# Shaping a minibinder for a Nocardioides EF-hand protein

A single tyrosine stands out at this site, on a helical surface otherwise rich in aliphatic and acidic side chains. The target was an EF-hand domain-containing protein from Nocardioides, possibly one domain of it. All structures and binding outcomes here came from computation, and none was measured.

Target sequence: MKRVLSAAALVLAGATLTACGGAPTDASESDFCDAMTSAGQSIVEQGEKDGDEKVDFGDAIDELESTGTPEGISDDAREGFESVLDAMKELDGKTVDEVNDESDDLDGDDEFGDYYLETCSGA

Starting binder, 83 residues: GVSKFKLFYKILKIFMKFIIKNAKTGGNPEEYIKMIKKLIKAAKKFLKRLKKQTTDPEEAEKEEKAIDEFLDEMEELLKELEQ

A model of the two together, with the target as the first chain:
């Protein structure tokens, strides 16, 4: 029984098939909300740039990736977080004009946005 | 292709939902006034670029309408906070 549990625990750890991103999944809600606020401020500043200037999402990416999402988040909302993070990595270093020409689907972005709003409002 | 909305606008909108809600429900309004002014400026620049770069007028019109509605909401919120 005990030795079989070790193998079963490994299989459960392997269930991280859904954790295709690199961000943690055990953030406190307070840390998550602080990271979203800090990242949001950095992202808005990139929107003020001229078309030939490069966007710099590096600080926002580092903050979000090091913090991750809380355990209580739904799978769809966590997918949205990872989709947004991947999109930021894709856009990082491009000029504003290049960024403005990019179009893509962000799977789970609506669910993530709803989670963020419900979890961080009033916190 | 078919509009999936410009990726940058989608990202910006997600992160600004928190600021909009907290500005309406309390806290220190000075923090949110500064961020809302930056957000308005960014959205106006994006709208100006969208009008210049359009190769799909139907798609551009949908995005312009969404951004105009966002701007109206933000300017109304700013007016309330600056009373």
């Amino acid at each position: 029984m005990k030795r079989v549990l070790s193998a079963a625990a490994l299989v459960l750890a392997g269930a991280t098939l859904t954790a295709c991103g690199g961000a943690p999944t055990d953030a406190s809600e307070s840390d998550f909300c602080d990271a979203m606020t800090s990242a949001g401020q950095s992202i808005v500043e990139q929107g003020e740039k001229d078309g030939d200037e490069k966007v710099d999402f590096g600080d926002a990416i580092d903050e979000l990736e090091s913090t991750g999402t809380p355990e209580g988040i739904s799978d769809d909302a966590r997918e949205g977080f990872e989709s947004v993070l991947d999109a930021m990595k894709e856009l990082d270093g491009k000029t504003v004009d290049e960024v403005n020409d990019e179009s893509d689907d962000l799977d789970g972005d609506d669910e993530f946005g709803d989670y963020y709003l419900e979890t961080c409002s009033g916190a | 292709g078919v509009s999936k909305f410009k990726l940058f606008y989608k990202i910006l909108k997600i992160f600004m939902k928190f600021i909009i809600k907290n500005a309406k429900t309390g806290g220190n309004p000075e923090e949110y006034i500064k961020m809302i002014k930056k957000l308005i400026k960014a959205a106006k620049k994006f709208l100006k670029r969208l009008k210049k770069q359009t190769t799909d007028p139907e798609e551009a019109e949908k995005e312009e309408k969404a951004i105009d509605e966002f701007l109206d909401e933000m300017e109304e919120l700013l007016k309330e906070l600056e009373q």

The starting design had no reliable pose. Below, mutated residues are always the binder's, and the partners they touch are the target's.

## Step 1: V2N/F18Y/K41R

V2 lay in the opening loop, F18 in helix 1 and K41 in helix 2, none with assignable contacts. The predicted verdict was improved binding, and this became the current lead. Y18 packed against Y116, C120 and S121, R41 formed a salt bridge with E48, and N2 found no steady partner. Either new contact may have helped settle the pose.

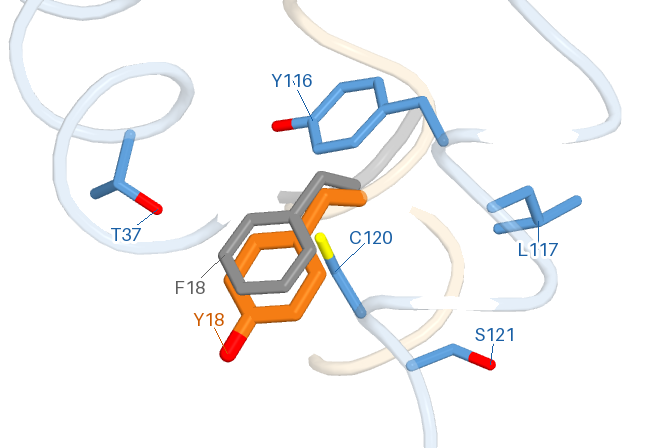
F18Y near target Y116, C120 and S121, with the old side chain gray, the new one orange and target residues blue. Each close-up shows one of several predicted models, with close polar atoms joined by dashes; the text goes by what most predictions agree on, which may be fewer bonds.

## Step 2: L7R/K10M/R41Y

In helix 1, L7 touched A87, L91, E102, D104 and L106, while K10 hydrogen-bonded to the D104 backbone. R41 paired with E48. Relative to the current lead, the variant was predicted to be a far poorer binder. No reliable pose remained, perhaps because a charge had entered a partly hydrophobic patch while two polar links were removed.

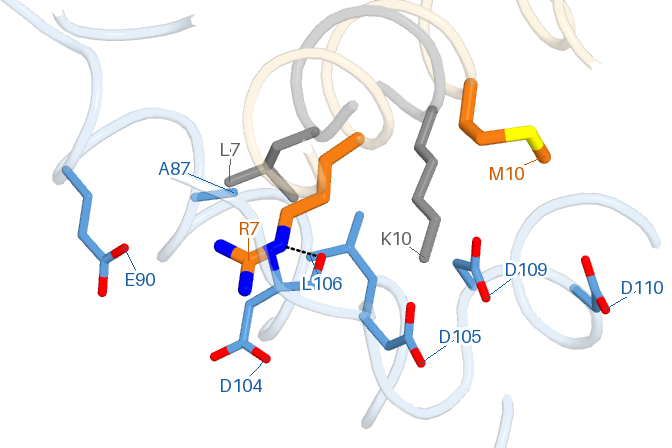
L7R/K10M near target A87, D104 and L106.

## Step 3: F15M/K38L/R49M

F15, in helix 1, contacted a broad patch including M36, I43, V84 and M88. In helix 2, K38 paired with E45 and R49 grazed the surface around N100. These mutations greatly boosted predicted binding and were kept.

The pose shifted. M15 lay on T37 and G40, L38 on Q41, V44, E45 and E48, and M49 on N100. Binder L7 gained F57 but lost L91 and a backbone bond to E102, while binder F8 gained V96. Flexible methionine may have let helix 1 reseat, though no mutation was isolated.

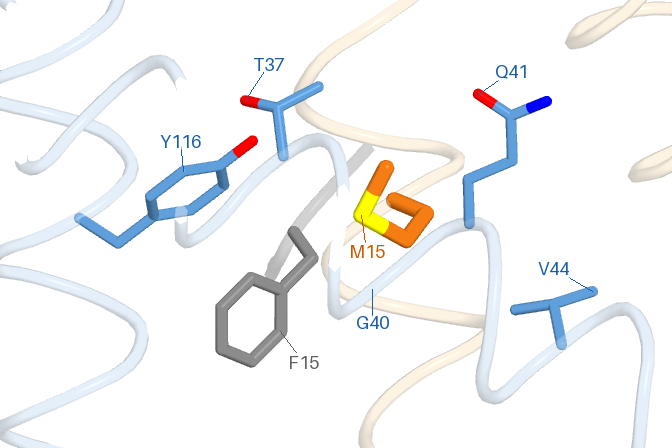
F15M near target T37 and G40, with the old binder laid onto the new pose.

## Step 4: G1A/K21L/N22G/R41E

G1 had no steady partner. In helix 1, K21 touched S121 and N22 hydrogen-bonded to the G122 backbone; R41 still paired with E48. Under these mutations, modelled binding was far worse. The pose became unreliable, plausibly because E41 would repel E48 and glycine removed a hydrogen-bonding side chain.

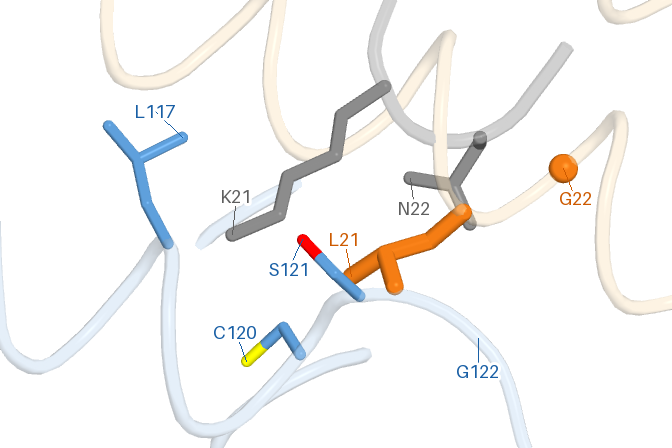
K21L/N22G laid onto the earlier pose, near target S121 and G122.

## Step 5: K6N/F8I/K45L

Loop residue K6 brushed N100 and S103. F8, in helix 1, nestled among I43, Q46, G47, F57, V96 and V99. K45, in helix 2, hydrogen-bonded to the backbone of G47, E48 and K49. For predicted binding, the set was highly detrimental. No dependable pose emerged. Isoleucine may have underfilled the pocket, and leucine cannot replace lysine's side-chain hydrogen bonds.

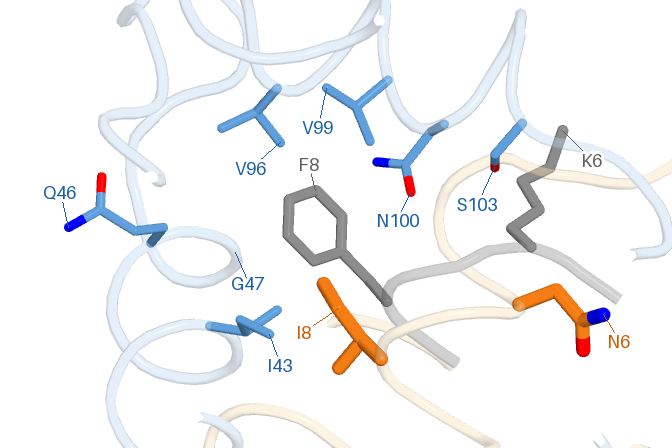
F8I/K6N laid onto the earlier pose, near target I43, V96, V99 and N100.

## Step 6: F8L/L38Y

F8 occupied that same pocket, and L38 lay across Q41, V44, E45 and E48. In computed binding, this was a large step backward from the current lead. The model could not place the binder reliably. The pocket may need an aromatic ring, but tyrosine's bulk at 38 could equally have been responsible.

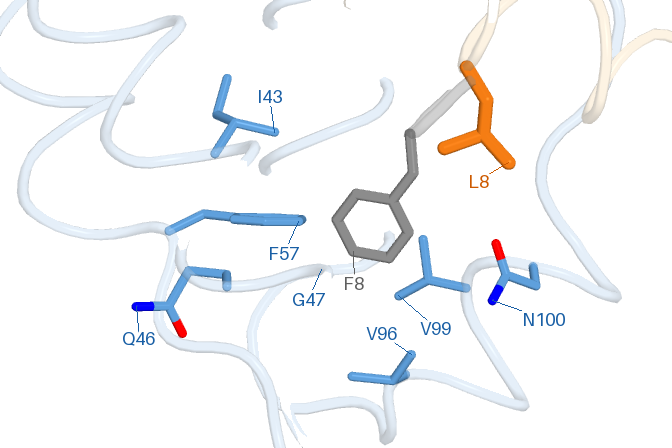
F8L laid onto the earlier pose, near target I43, F57 and V96.

## Step 7: K10E/Y18K

K10 formed salt bridges with D109 and D110, and Y18 rested on T37, Y116 and C120. The predicted verdict was worsened binding. E10 put negative charge beside both aspartates, a likely penalty. K18 still touched Y116 and C120 and hydrogen-bonded to T37, while binder I14 lost L117.

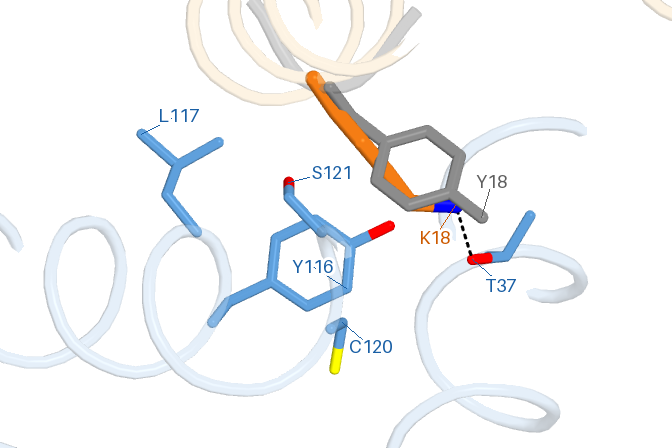
Y18K near target T37, Y116 and C120.

## Step 8: N2H/K6W/L12Y

N2 had no steady partner, K6 skimmed N100 and S103, and L12, in helix 1, only grazed V44. Against the current lead, the variant was predicted to be a much poorer binder. It had no reliable pose. The slight original contacts do not explain this, although two large rings might have crowded the interface edge.

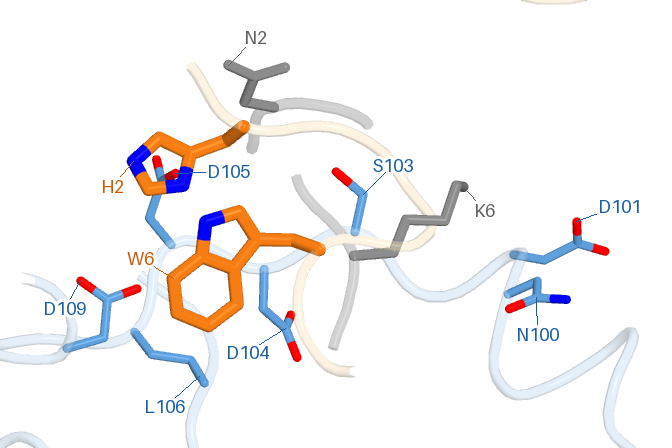
K6W/N2H near target N100, S103 and D104.

## Step 9: G1S/K6N/F46Y/L78K

Of these residues, only K6 reached the target, lightly, at N100 and S103; F46 lay in helix 2 and L78 in helix 3. The mutations boosted predicted binding and gave the new lead.

N6 packed on N100 and hydrogen-bonded to its backbone, S1 brushed D105, and Y46 and K78 had no steady partners. Binder L7 regained L91 and F8 added N100, while K10 lost its packing on D109 but kept the salt bridge. The short amide at 6 plausibly helped, which points to F8I or K45L as the trouble in step 5.

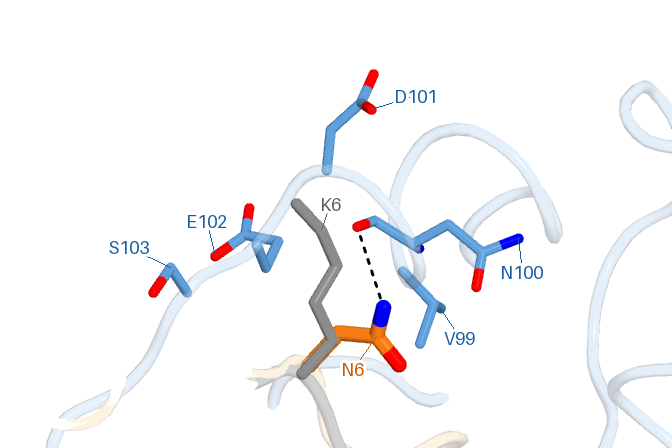
K6N near target N100 and S103.

## Step 10: L12V/I14V/L39G

L12 grazed V44, I14 in helix 1 lay on G113, Y116 and L117, and L39 in helix 2 covered V44. With these mutations, modelled binding was far worse. No trustworthy pose was found. All three shed hydrophobic volume, and glycine may also have destabilized helix 2.

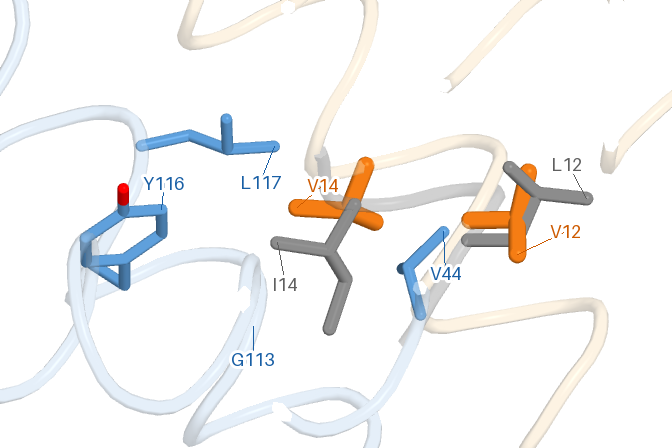
I14V/L12V laid onto the earlier pose, near target V44, G113 and Y116.

## Step 11: L38Y/L39S/A42G

In helix 2, L38 touched Q41, V44 and E45, L39 touched V44, and the A42 backbone hydrogen-bonded to E48. For predicted binding, the combination was strongly detrimental. The pose again became unreliable, possibly through disrupted packing around V44. Because L38Y had also appeared in step 6, that result could not be pinned on F8L.

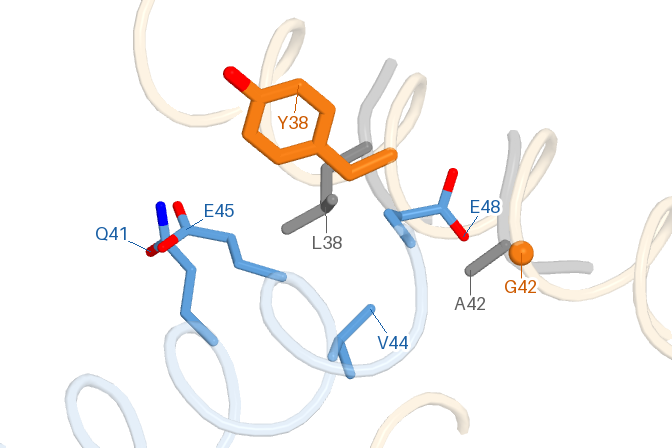
L38Y/A42G laid onto the earlier pose, near target V44, E45 and E48.

## Step 12: K10L/Y18S/L38H

K10 touched L106 and paired with D109, Y18 lay on T37, Y116 and C120, and L38 on Q41, V44 and E45. In computed binding, this was a major step backward. L10 touched D109 without a salt bridge, and S18 hardly reached Y116 and L117. H38 hydrogen-bonded to E48 but left V44. Binder K45 gained a salt bridge with D50, yet the new polar links apparently could not offset the losses.

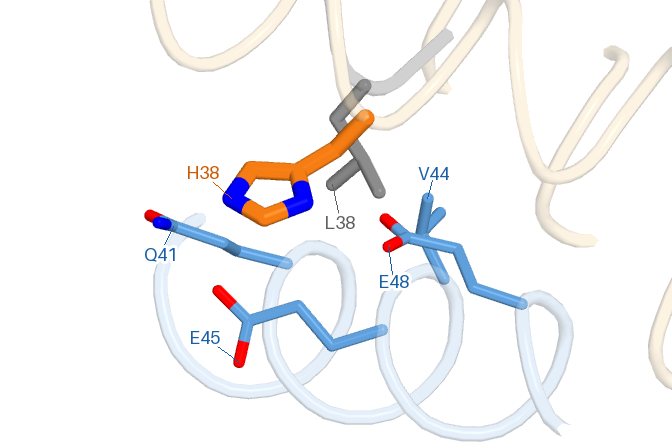
L38H near target V44, E45 and E48.

## Step 13: I11V/M15Y

In helix 1, I11 packed on G40 and I43, and M15 on T37 and G40. The predicted verdict was much worsened binding. Both replacements kept those partners, and only binder Y18 lost a contact, with T37. The contacts explain little, though a rigid ring may fit poorly here, as F15 perhaps had.

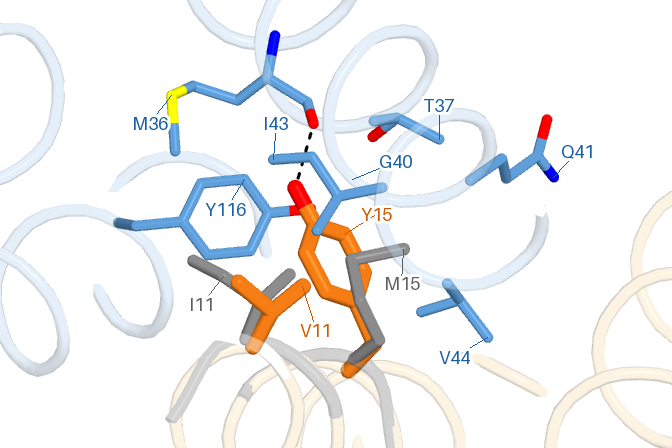
M15Y/I11V near target T37, G40 and I43.

## Step 14: M15E/K21W

M15 covered T37 and G40, and K21 touched S121. Relative to the current lead, the variant was modelled as a poorer binder. E15 kept G40, left T37 and hydrogen-bonded to Y116, while W21 reached L117 and S121. The cost of partly burying a carboxylate may have outweighed these additions.

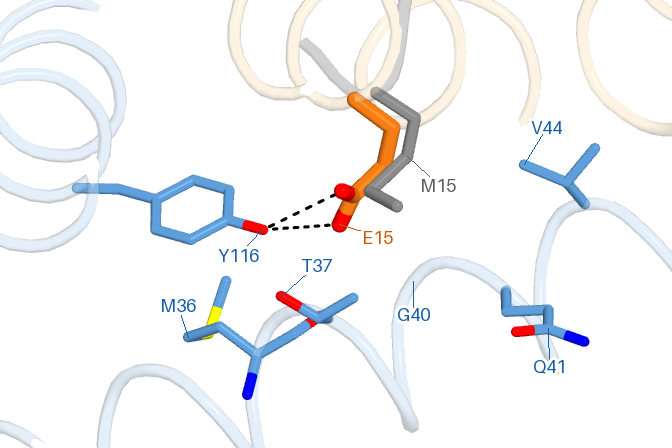
M15E near target T37, G40 and Y116.

## Step 15: L7A/K10L

L7 sat against F57, M88 and L91, and K10 touched L106 and paired with D109. The two mutations sharply reduced predicted binding. No reliable pose survived. Since a pose had persisted with K10L in step 12, suspicion fell on alanine leaving the hydrophobic patch unfilled.

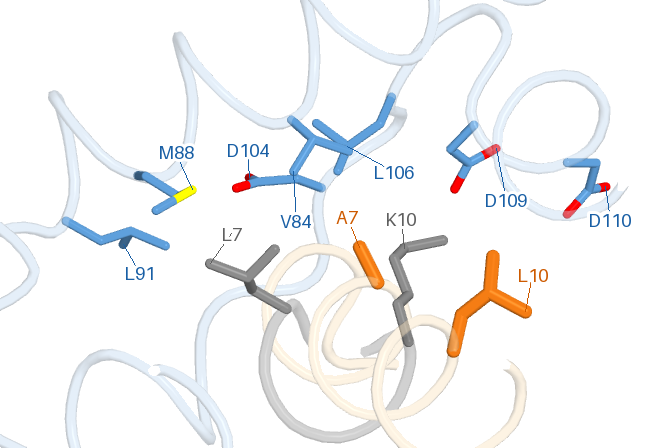
L7A/K10L laid onto the earlier pose, near target M88, L91 and D109.

## Step 16: K4M/F5N

In the opening loop, K4 made a backbone hydrogen bond with S103, and F5 skimmed E102, S103 and D104. Under these mutations, predicted binding was better, and the variant became the lead. M4 had no steady partner, but N5 hydrogen-bonded to the D104 backbone through both its backbone and its side chain. A small amide probably suited this polar loop better than a loosely placed ring.

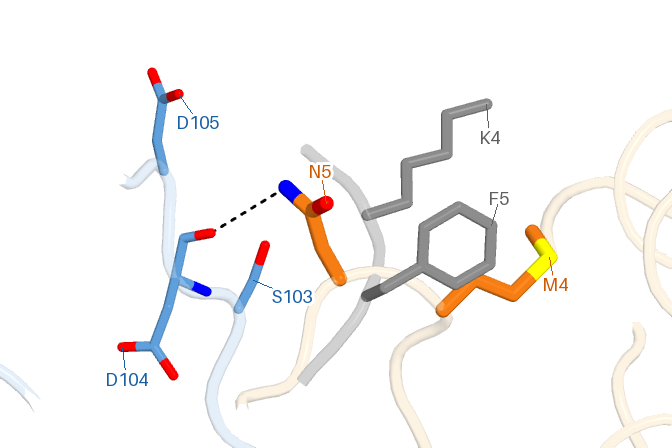
F5N/K4M near target S103, D104 and D105.

## Step 17: K10P/M35L/R41Y/K45A

K10 paired with D109. In helix 2, M35 brushed T37 and Q41, R41 paired with E48, and K45 bonded to the G47 and K49 backbone. For predicted binding, the set was severely detrimental. The binder had no dependable pose, plausibly because three positive charges were gone and proline strained helix 1.

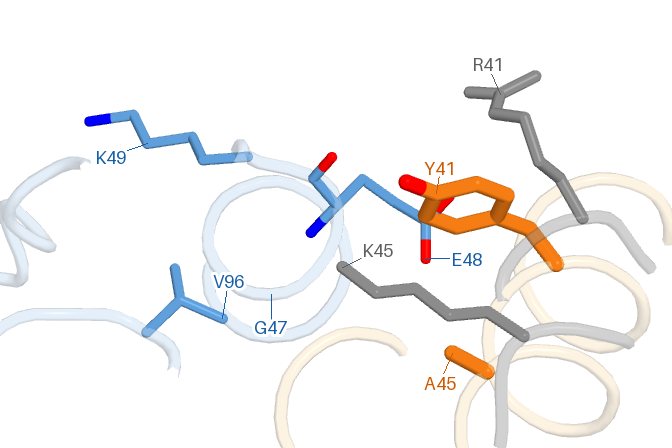
K45A/R41Y laid onto the earlier pose, near target G47, E48 and K49.

## What this target wants

The best design came from step 16 and carried the mutations of steps 1, 3, 9 and 16. It had a confidently modelled interface and was predicted to bind far better than the start.

Final binder: SNSMNNLFYKILKIMMKYIIKNAKTGGNPEEYIKMIKLLIRAAKKYLKMLKKQTTDPEEAEKEEKAIDEFLDEMEELKKELEQ

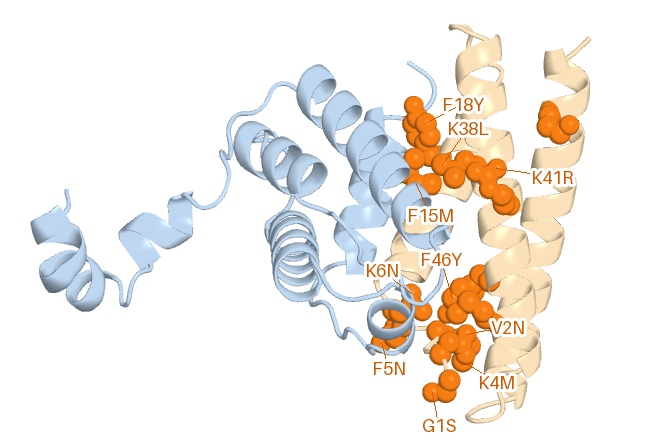
The final complex, with the target pale blue, the binder pale orange and side chains that differ from the start as orange spheres.

Mutations always came in groups, so individual preferences remain inferences. The predictions favor a hydrophobic face on binder helix 1: L7 against target F57, M88 and L91, F8 in the pocket lined by I43, F57, V96 and V99, and I11 and I14 over G40 and G113. Flexible, uncharged M15 suits target T37 and G40, and aromatic Y18 suits Y116 and C120. On helix 2, they favor leucines at 38 and 39 over target V44.

Around this core, they favor positive side chains: binder K10 for target D109, R41 for E48, and K45 for the G47 and K49 backbone. Asparagines at binder positions 5 and 22 reach the target backbone at D104 and G122, with N6 resting on N100.

The predictions disfavor shrinking the hydrophobic anchors, placing acids opposite target acids, putting rings at 15 or 38, and introducing glycine or proline into the contacting helices.